How can a small helical protein grip a surface made mostly of loops, where greasy prolines, valines and a tryptophan lie among acidic and polar side chains? That was the problem posed by this site on a rhodanese-like domain-containing protein from Moraxellaceae. Every structure and binding outcome here was computed, and none was measured.

The target, possibly one domain of a larger protein: MRSSAVIKQLAITDFPAVQQDKPELHVWDVRDSKSFAEGHIVGAVNRPIEHLDASTLAGIPQGEPVYVLCGGGTKAGRAVTILEALDPTRDYVELKGGTRGAKAAGWPIVSEA

The starting 71-residue minibinder: HLSPAEKEAKFNMAFYFFRVAVFAYLRGHVSLKVVREFKRTLERMATSPKMRAGVRKARRMVREAIRKKAQ

Computed backbone of the complex, before any changes:
Amino acid sequence: MRSSAVIKQLAITDFPAVQQDKPELHVWDVRDSKSFAEGHIVGAVNRPIEHLDASTLAGIPQGEPVYVLCGGGTKAGRAVTILEALDPTRDYVELKGGTRGAKAAGWPIVSEA
Amino acid sequence: HLSPAEKEAKFNMAFYFFRVAVFAYLRGHVSLKVVREFKRTLERMATSPKMRAGVRKARRMVREAIRKKAQ
């Protein structure tokens, strides 16, 4: 079986240019809650990969992309695969480099601990 | 040593993160303390009249966000 969906990827350091003055864009951090609490980029909402289901997507209007990140490894790509299986009609964009990439670029990191 | 143009670029990037923080606060995802920390960063960075005007805008945005949250 072949998926017809094309996973879009973007280096996280290019995301500010995409977001510009649109702070409302949906940014999901799919790491576990402990990693998220220890530090995450501002604007990200924690959606642990193990908890992704159809209800997670219900709050996202059709036609609005979901930007997905993790720590910088493969988890974000795996999460996009899961999301495509849940709803292939939506656009998902993997933010390559994730939280570690943002930190290396000097972005502020939020901790609510 | 940063040029005036480089300082302005860094201020504009910090302002971008500040705007994102304000929106996250309005959505209930971060505390007002976080928003104020981003604002203080802008205050420390402002070394030109244009940047100080940006700080005045940021202060207005925080007041407006607090008012909207109270509704």
């Amino acid at each position: 079986m072949r998926s017809s969906a094309v996973i879009k990827q973007l280096a996280i350091t290019d995301f500010p240019a995409v977001q510009q003055d649109k702070p409302e864009l949906h940014v999901w951090d799919v790491r576990d809650s402990k990693s998220f609490a220890e530090g995450h980029i501002v604007g990200a909402v924690n959606r642990p990969i193990e908890h992704l289901d159809a209800s997670t997507l219900a709050g996202i209007p059709q036609g609005e992309p979901v930007y997905v990140l993790c720590g910088g490894g493969t988890k974000a790509g795996r999460a996009v695969t899961i999301l495509e299986a849940l709803d292939p009609t939506r656009d998902y964009v993997e933010l390559k480099g994730g939280t570690r990439g943002a930190k290396a670029a000097g972005w502020p990191i939020v901790s609510e601990a | 040593h940063l040029s005036p143009a480089e300082k302005e670029a860094k201020f504009n990037m910090a302002f971008y993160f500040f705007r994102v923080a304000v929106f996250a606060y309005l959505r209930g995802h971060v505390s007002l303390k976080v928003v104020r920390e981003f604002k203080r960063t802008l205050e420390r960075m402002a070394t030109s009249p244009k940047m100080r005007a940006g700080v005045r805008k940021a202060r207005r945005m925080v007041r407006e966000a607090i008012r909207k949250k109270a509704q």

Each mutant was compared with its parent, the best design up to that point.

## Mutant 1: F17Y and R27Q

In simulations of the complex, the F17Y/R27Q mutant bound far less favorably than the parent. On the binder's first helix, F17 had rested against target W107 and P108, while R27 only grazed target E24 and H26. No reliable binding arrangement emerged, and neither replacement could be blamed alone.

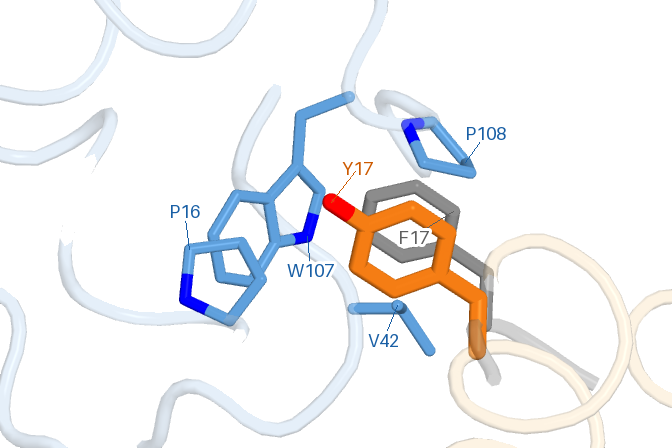
F17Y beside target P16, V42, W107 and P108, with the old side chain gray, the new one orange and target residues blue. These views use one predicted model apiece and draw its polar contacts as dashes; the description keeps to bonds found in a majority of the models.

## Mutant 2: E37R

E37R made predicted binding much weaker. Binder E37, on the second helix, had no lasting contact with the target, yet reversing its charge left the complex unresolved. The contacts did not explain this.

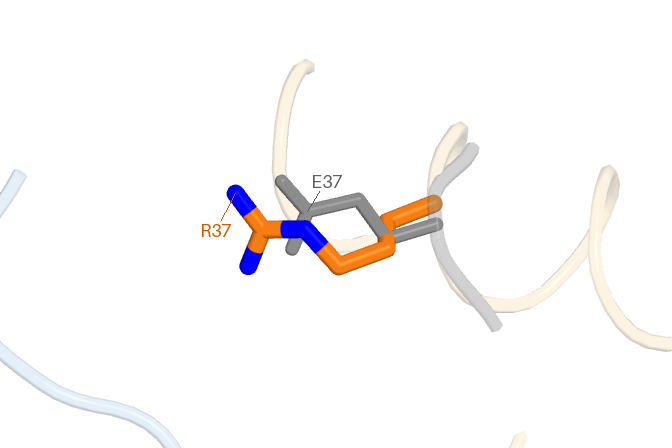
E37R, with no target residue near enough to draw.

## Mutant 3: F23Y

After F23Y, predicted affinity was lower. The first-helix ring of binder F23 had lain against target P23 and E24. Tyrosine added only a hydroxyl, but the mutant could not be placed with confidence, leaving the cause unclear.

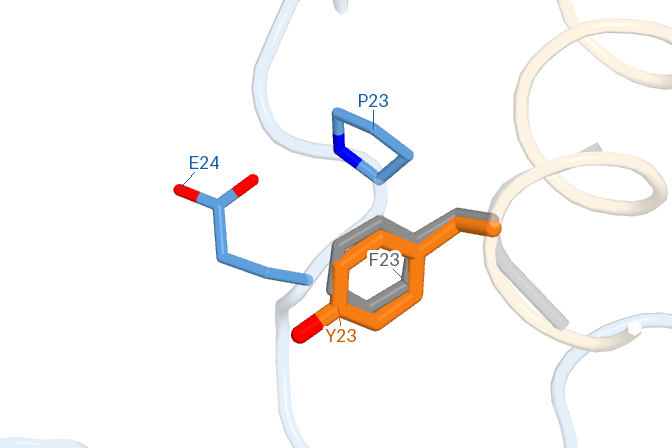
F23Y beside target P23 and E24.

## Mutant 4: F17R and R27Q

In the F17R/R27Q mutant, the modelled interaction was greatly weakened, with no dependable pose. A flexible, charged arginine may have fitted target W107 and P108 poorly, but R27Q, shared with mutant 1, was also a suspect.

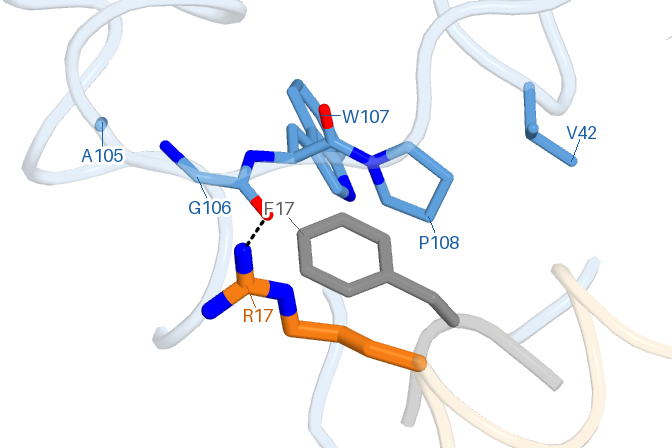
F17R near target V42, W107 and P108.

## Mutant 5: R19H

According to the structural model, R19H increased binding. Binder R19, on the first helix, had formed a salt bridge with target D21; histidine instead leaned against target P23. Exposed salt bridges compete with water, so a compact ring on proline may have been worth more. R19H was carried forward.

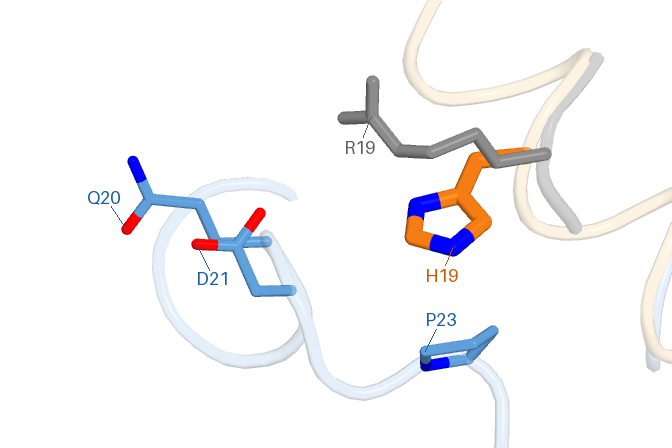
R19H beside target Q20, D21 and P23.

## Mutant 6: R27V and F38I

The R27V/F38I mutant bound far less favorably in simulation. In the new parent, R27 touched target E24 and hydrogen-bonded to its backbone, while second-helix F38 covered target V42, P108 and V110. Valine could not make that bond, and isoleucine offered less reach. Either loss might explain why no convincing complex formed.

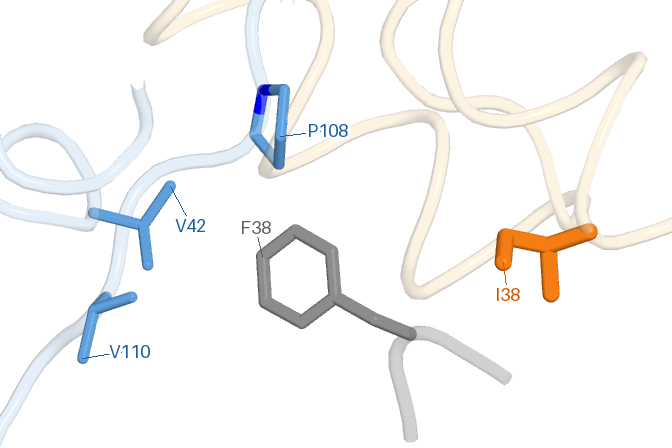
F38I, laid onto the parent's pose, near target V42, P108 and V110.

## Mutant 7: F23M

F23M made computed binding much weaker. The parent's ring had met target P23 and E24, whereas the methionine mutant found no trustworthy placement. A flexible chain, although nonpolar, was probably a poor substitute for a flat face.

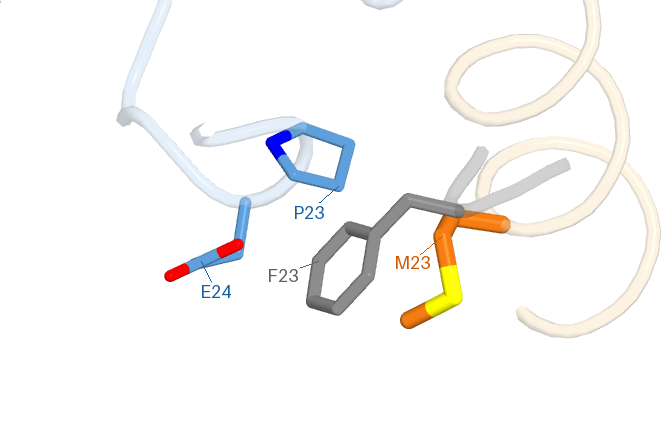
F23M beside target P23 and E24.

## Mutant 8: Y16P

After Y16P, predicted affinity was far lower. Binder Y16, on the first helix, had nestled against target P16 and Q19 and hydrogen-bonded to the latter. Proline kept none of this and, lacking a backbone NH, may have distorted the helix. Binder M13 also lost target P16. New contacts, from binder V20 to target Q19 and from the binder S31 backbone to target E112, did not compensate.

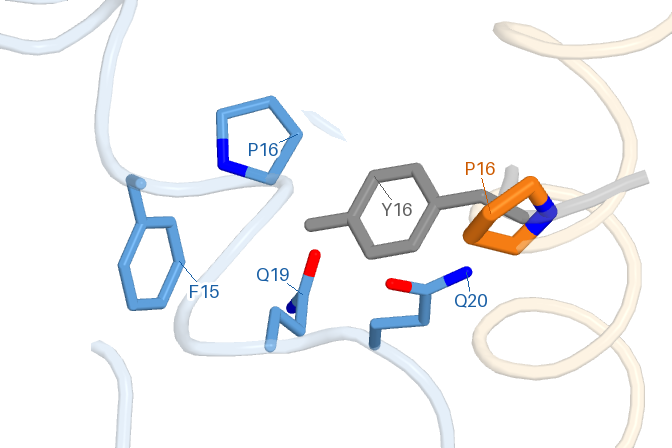
Y16P near target F15, P16, Q19 and Q20.

## Mutant 9: F17H

In the F17H mutant, the modelled interaction was strengthened. Histidine met target W107 and P108 just as phenylalanine had, so the contacts alone did not explain the gain. Perhaps a smaller, more polar ring suited this spot. F17H joined R19H in the parent.

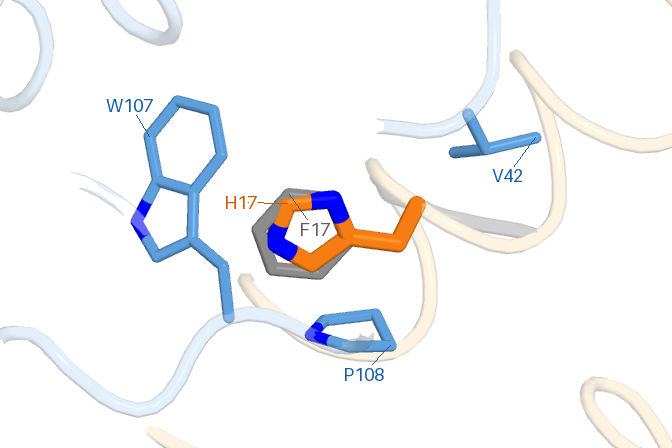
F17H beside target V42, W107 and P108.

## Mutant 10: F23Y

According to the model, F23Y now left binding about the same. Tyrosine kept the contacts with target P23 and E24, although binder R27 lost its hold on E24. The contrast with mutant 3 suggested that the two histidines had made the design more tolerant. The parent kept F23.

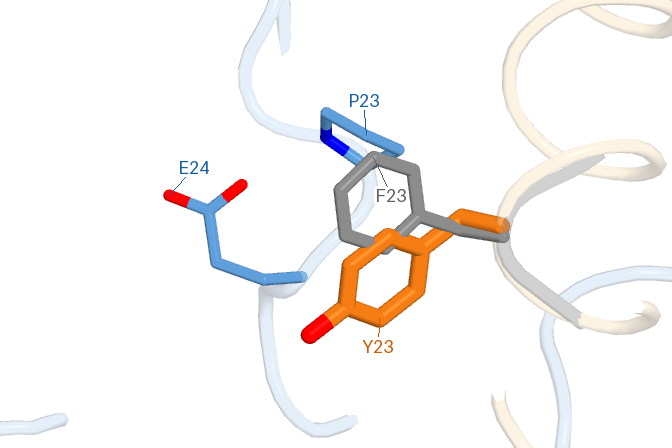
F23Y against target P23 and E24.

## Mutant 11: F38A

In simulations, the F38A mutant bound far less favorably than the parent and had no credible pose. A methyl group could hardly span target V42, P108 and V110. This lone replacement showed the importance of binder F38, probably as a hydrophobic anchor.

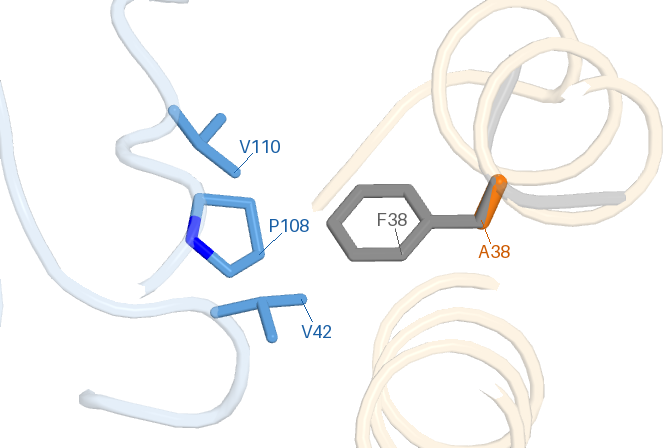
F38A, laid onto the parent's pose, near target V42, P108 and V110.

## Mutant 12: F23M

F23M again made predicted binding much weaker. This time methionine reached target P23 and E24, but binder H19 lost a contact it had by then made with target D21. Touching the same residues was evidently insufficient; the ring may also have helped seat the helix.

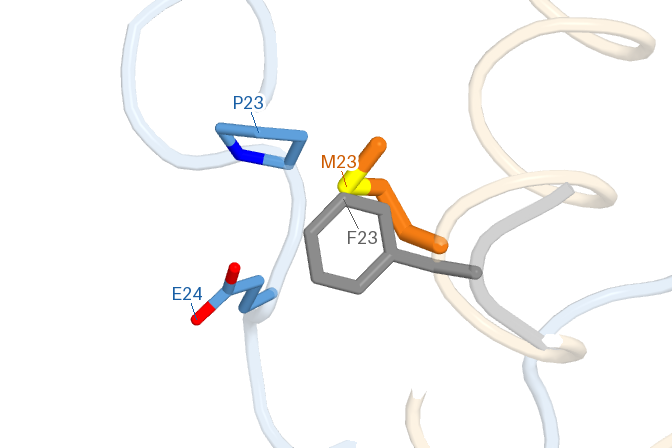
F23M against target P23 and E24.

## Mutant 13: H29L and E37R

After H29L and E37R, computed affinity was higher. In the binder's loop, leucine took over histidine's contact with target V45, plausibly a better match for that nonpolar side chain. R37 brushed target I109 and V110, where glutamate had made no steady contact, and binder R27 let go of target E24. E37R alone had fared badly in an earlier parent, but H29L was never tested alone, so the credit could not be divided. Both were carried forward.

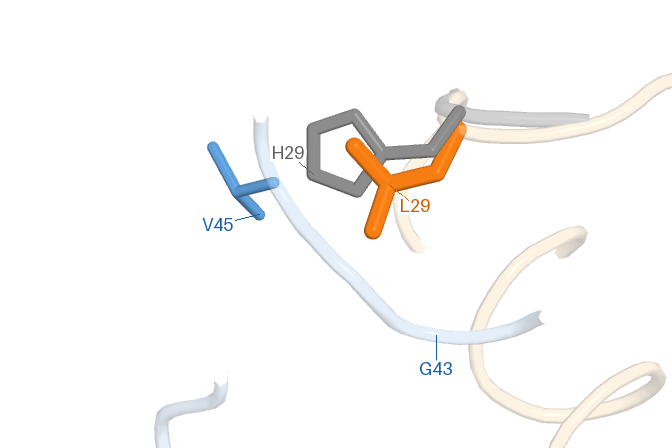
H29L beside target G43 and V45.

## Mutant 14: A21L

In the A21L mutant, the predicted interaction was greatly weakened, and its geometry was uncertain. Binder A21, on the first helix, had only skimmed target V42. The gap was probably too small for leucine, which may have crowded the target or the binder's own helices.

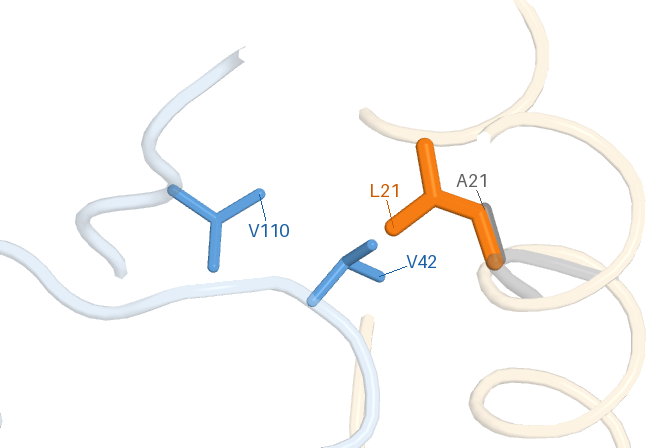
A21L, laid onto the parent's pose, near target V42 and V110.

## Mutant 15: Y16R and R37Q

According to the model, Y16R with R37Q sharply decreased binding. Binder R16 merely grazed target P16 and Q20, giving up tyrosine's packing and its hydrogen bond to target Q19. Binder Q37 lost arginine's faint touch on target I109 and V110, while binder V20 gained target P23. Losing tyrosine seemed the likelier cause, though it was not isolated here.

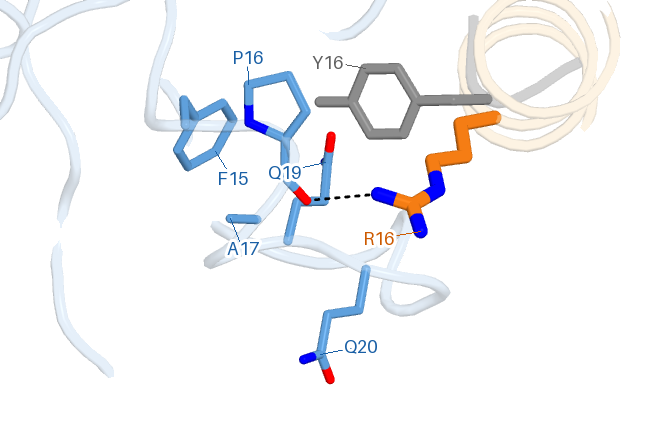
Y16R near target P16, Q19 and Q20.

## Mutant 16: H17W and F23R

In simulations, the H17W/F23R mutant bound far less favorably than the parent, without a settled pose. Tryptophan may have been too bulky beside target W107 and P108, and arginine removed the ring facing target P23 and E24. Either could have been responsible.

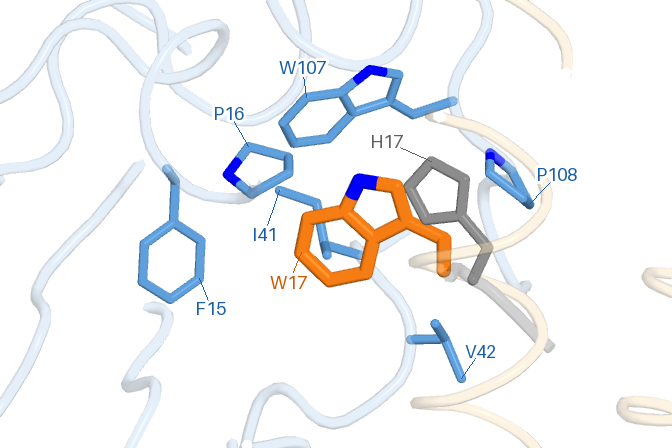
H17W near target P16, V42, W107 and P108.

## What the target wanted

The best design was mutant 13, carrying F17H, R19H, H29L and E37R. It had a confidently modelled interface and was predicted to bind far better than the starting design.

Its sequence: HLSPAEKEAKFNMAFYHFHVAVFAYLRGLVSLKVVRRFKRTLERMATSPKMRAGVRKARRMVREAIRKKAQ

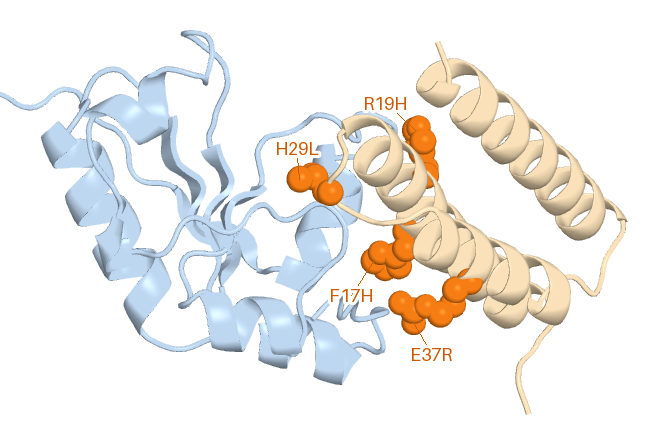
The final complex, with the target pale blue, the binder pale orange and side chains that differ from the start as orange spheres.

The predictions favored rings along the binder's first helix: tyrosine at 16 for target P16 and Q19, histidine at 17 for target W107 and P108, histidine at 19 for target D21 and P23, and phenylalanine at 23 for target P23 and E24, with tyrosine tolerated there in one parent. They also favored a large nonpolar ring at binder 38, across target V42, P108 and V110. Binder M13, V20 and V34 supplied further nonpolar packing but were never varied, and L29 and R37 were supported only as a pair.

The changes to avoid, by these predictions, were proline at binder 16, added bulk at 21, methionine at 23 and truncation at 38. Replacing binder R27 remained a doubtful risk, since it was never tried alone. Overall, the models favored well-fitted rings on the target's prolines and valines, even at the cost of a salt bridge.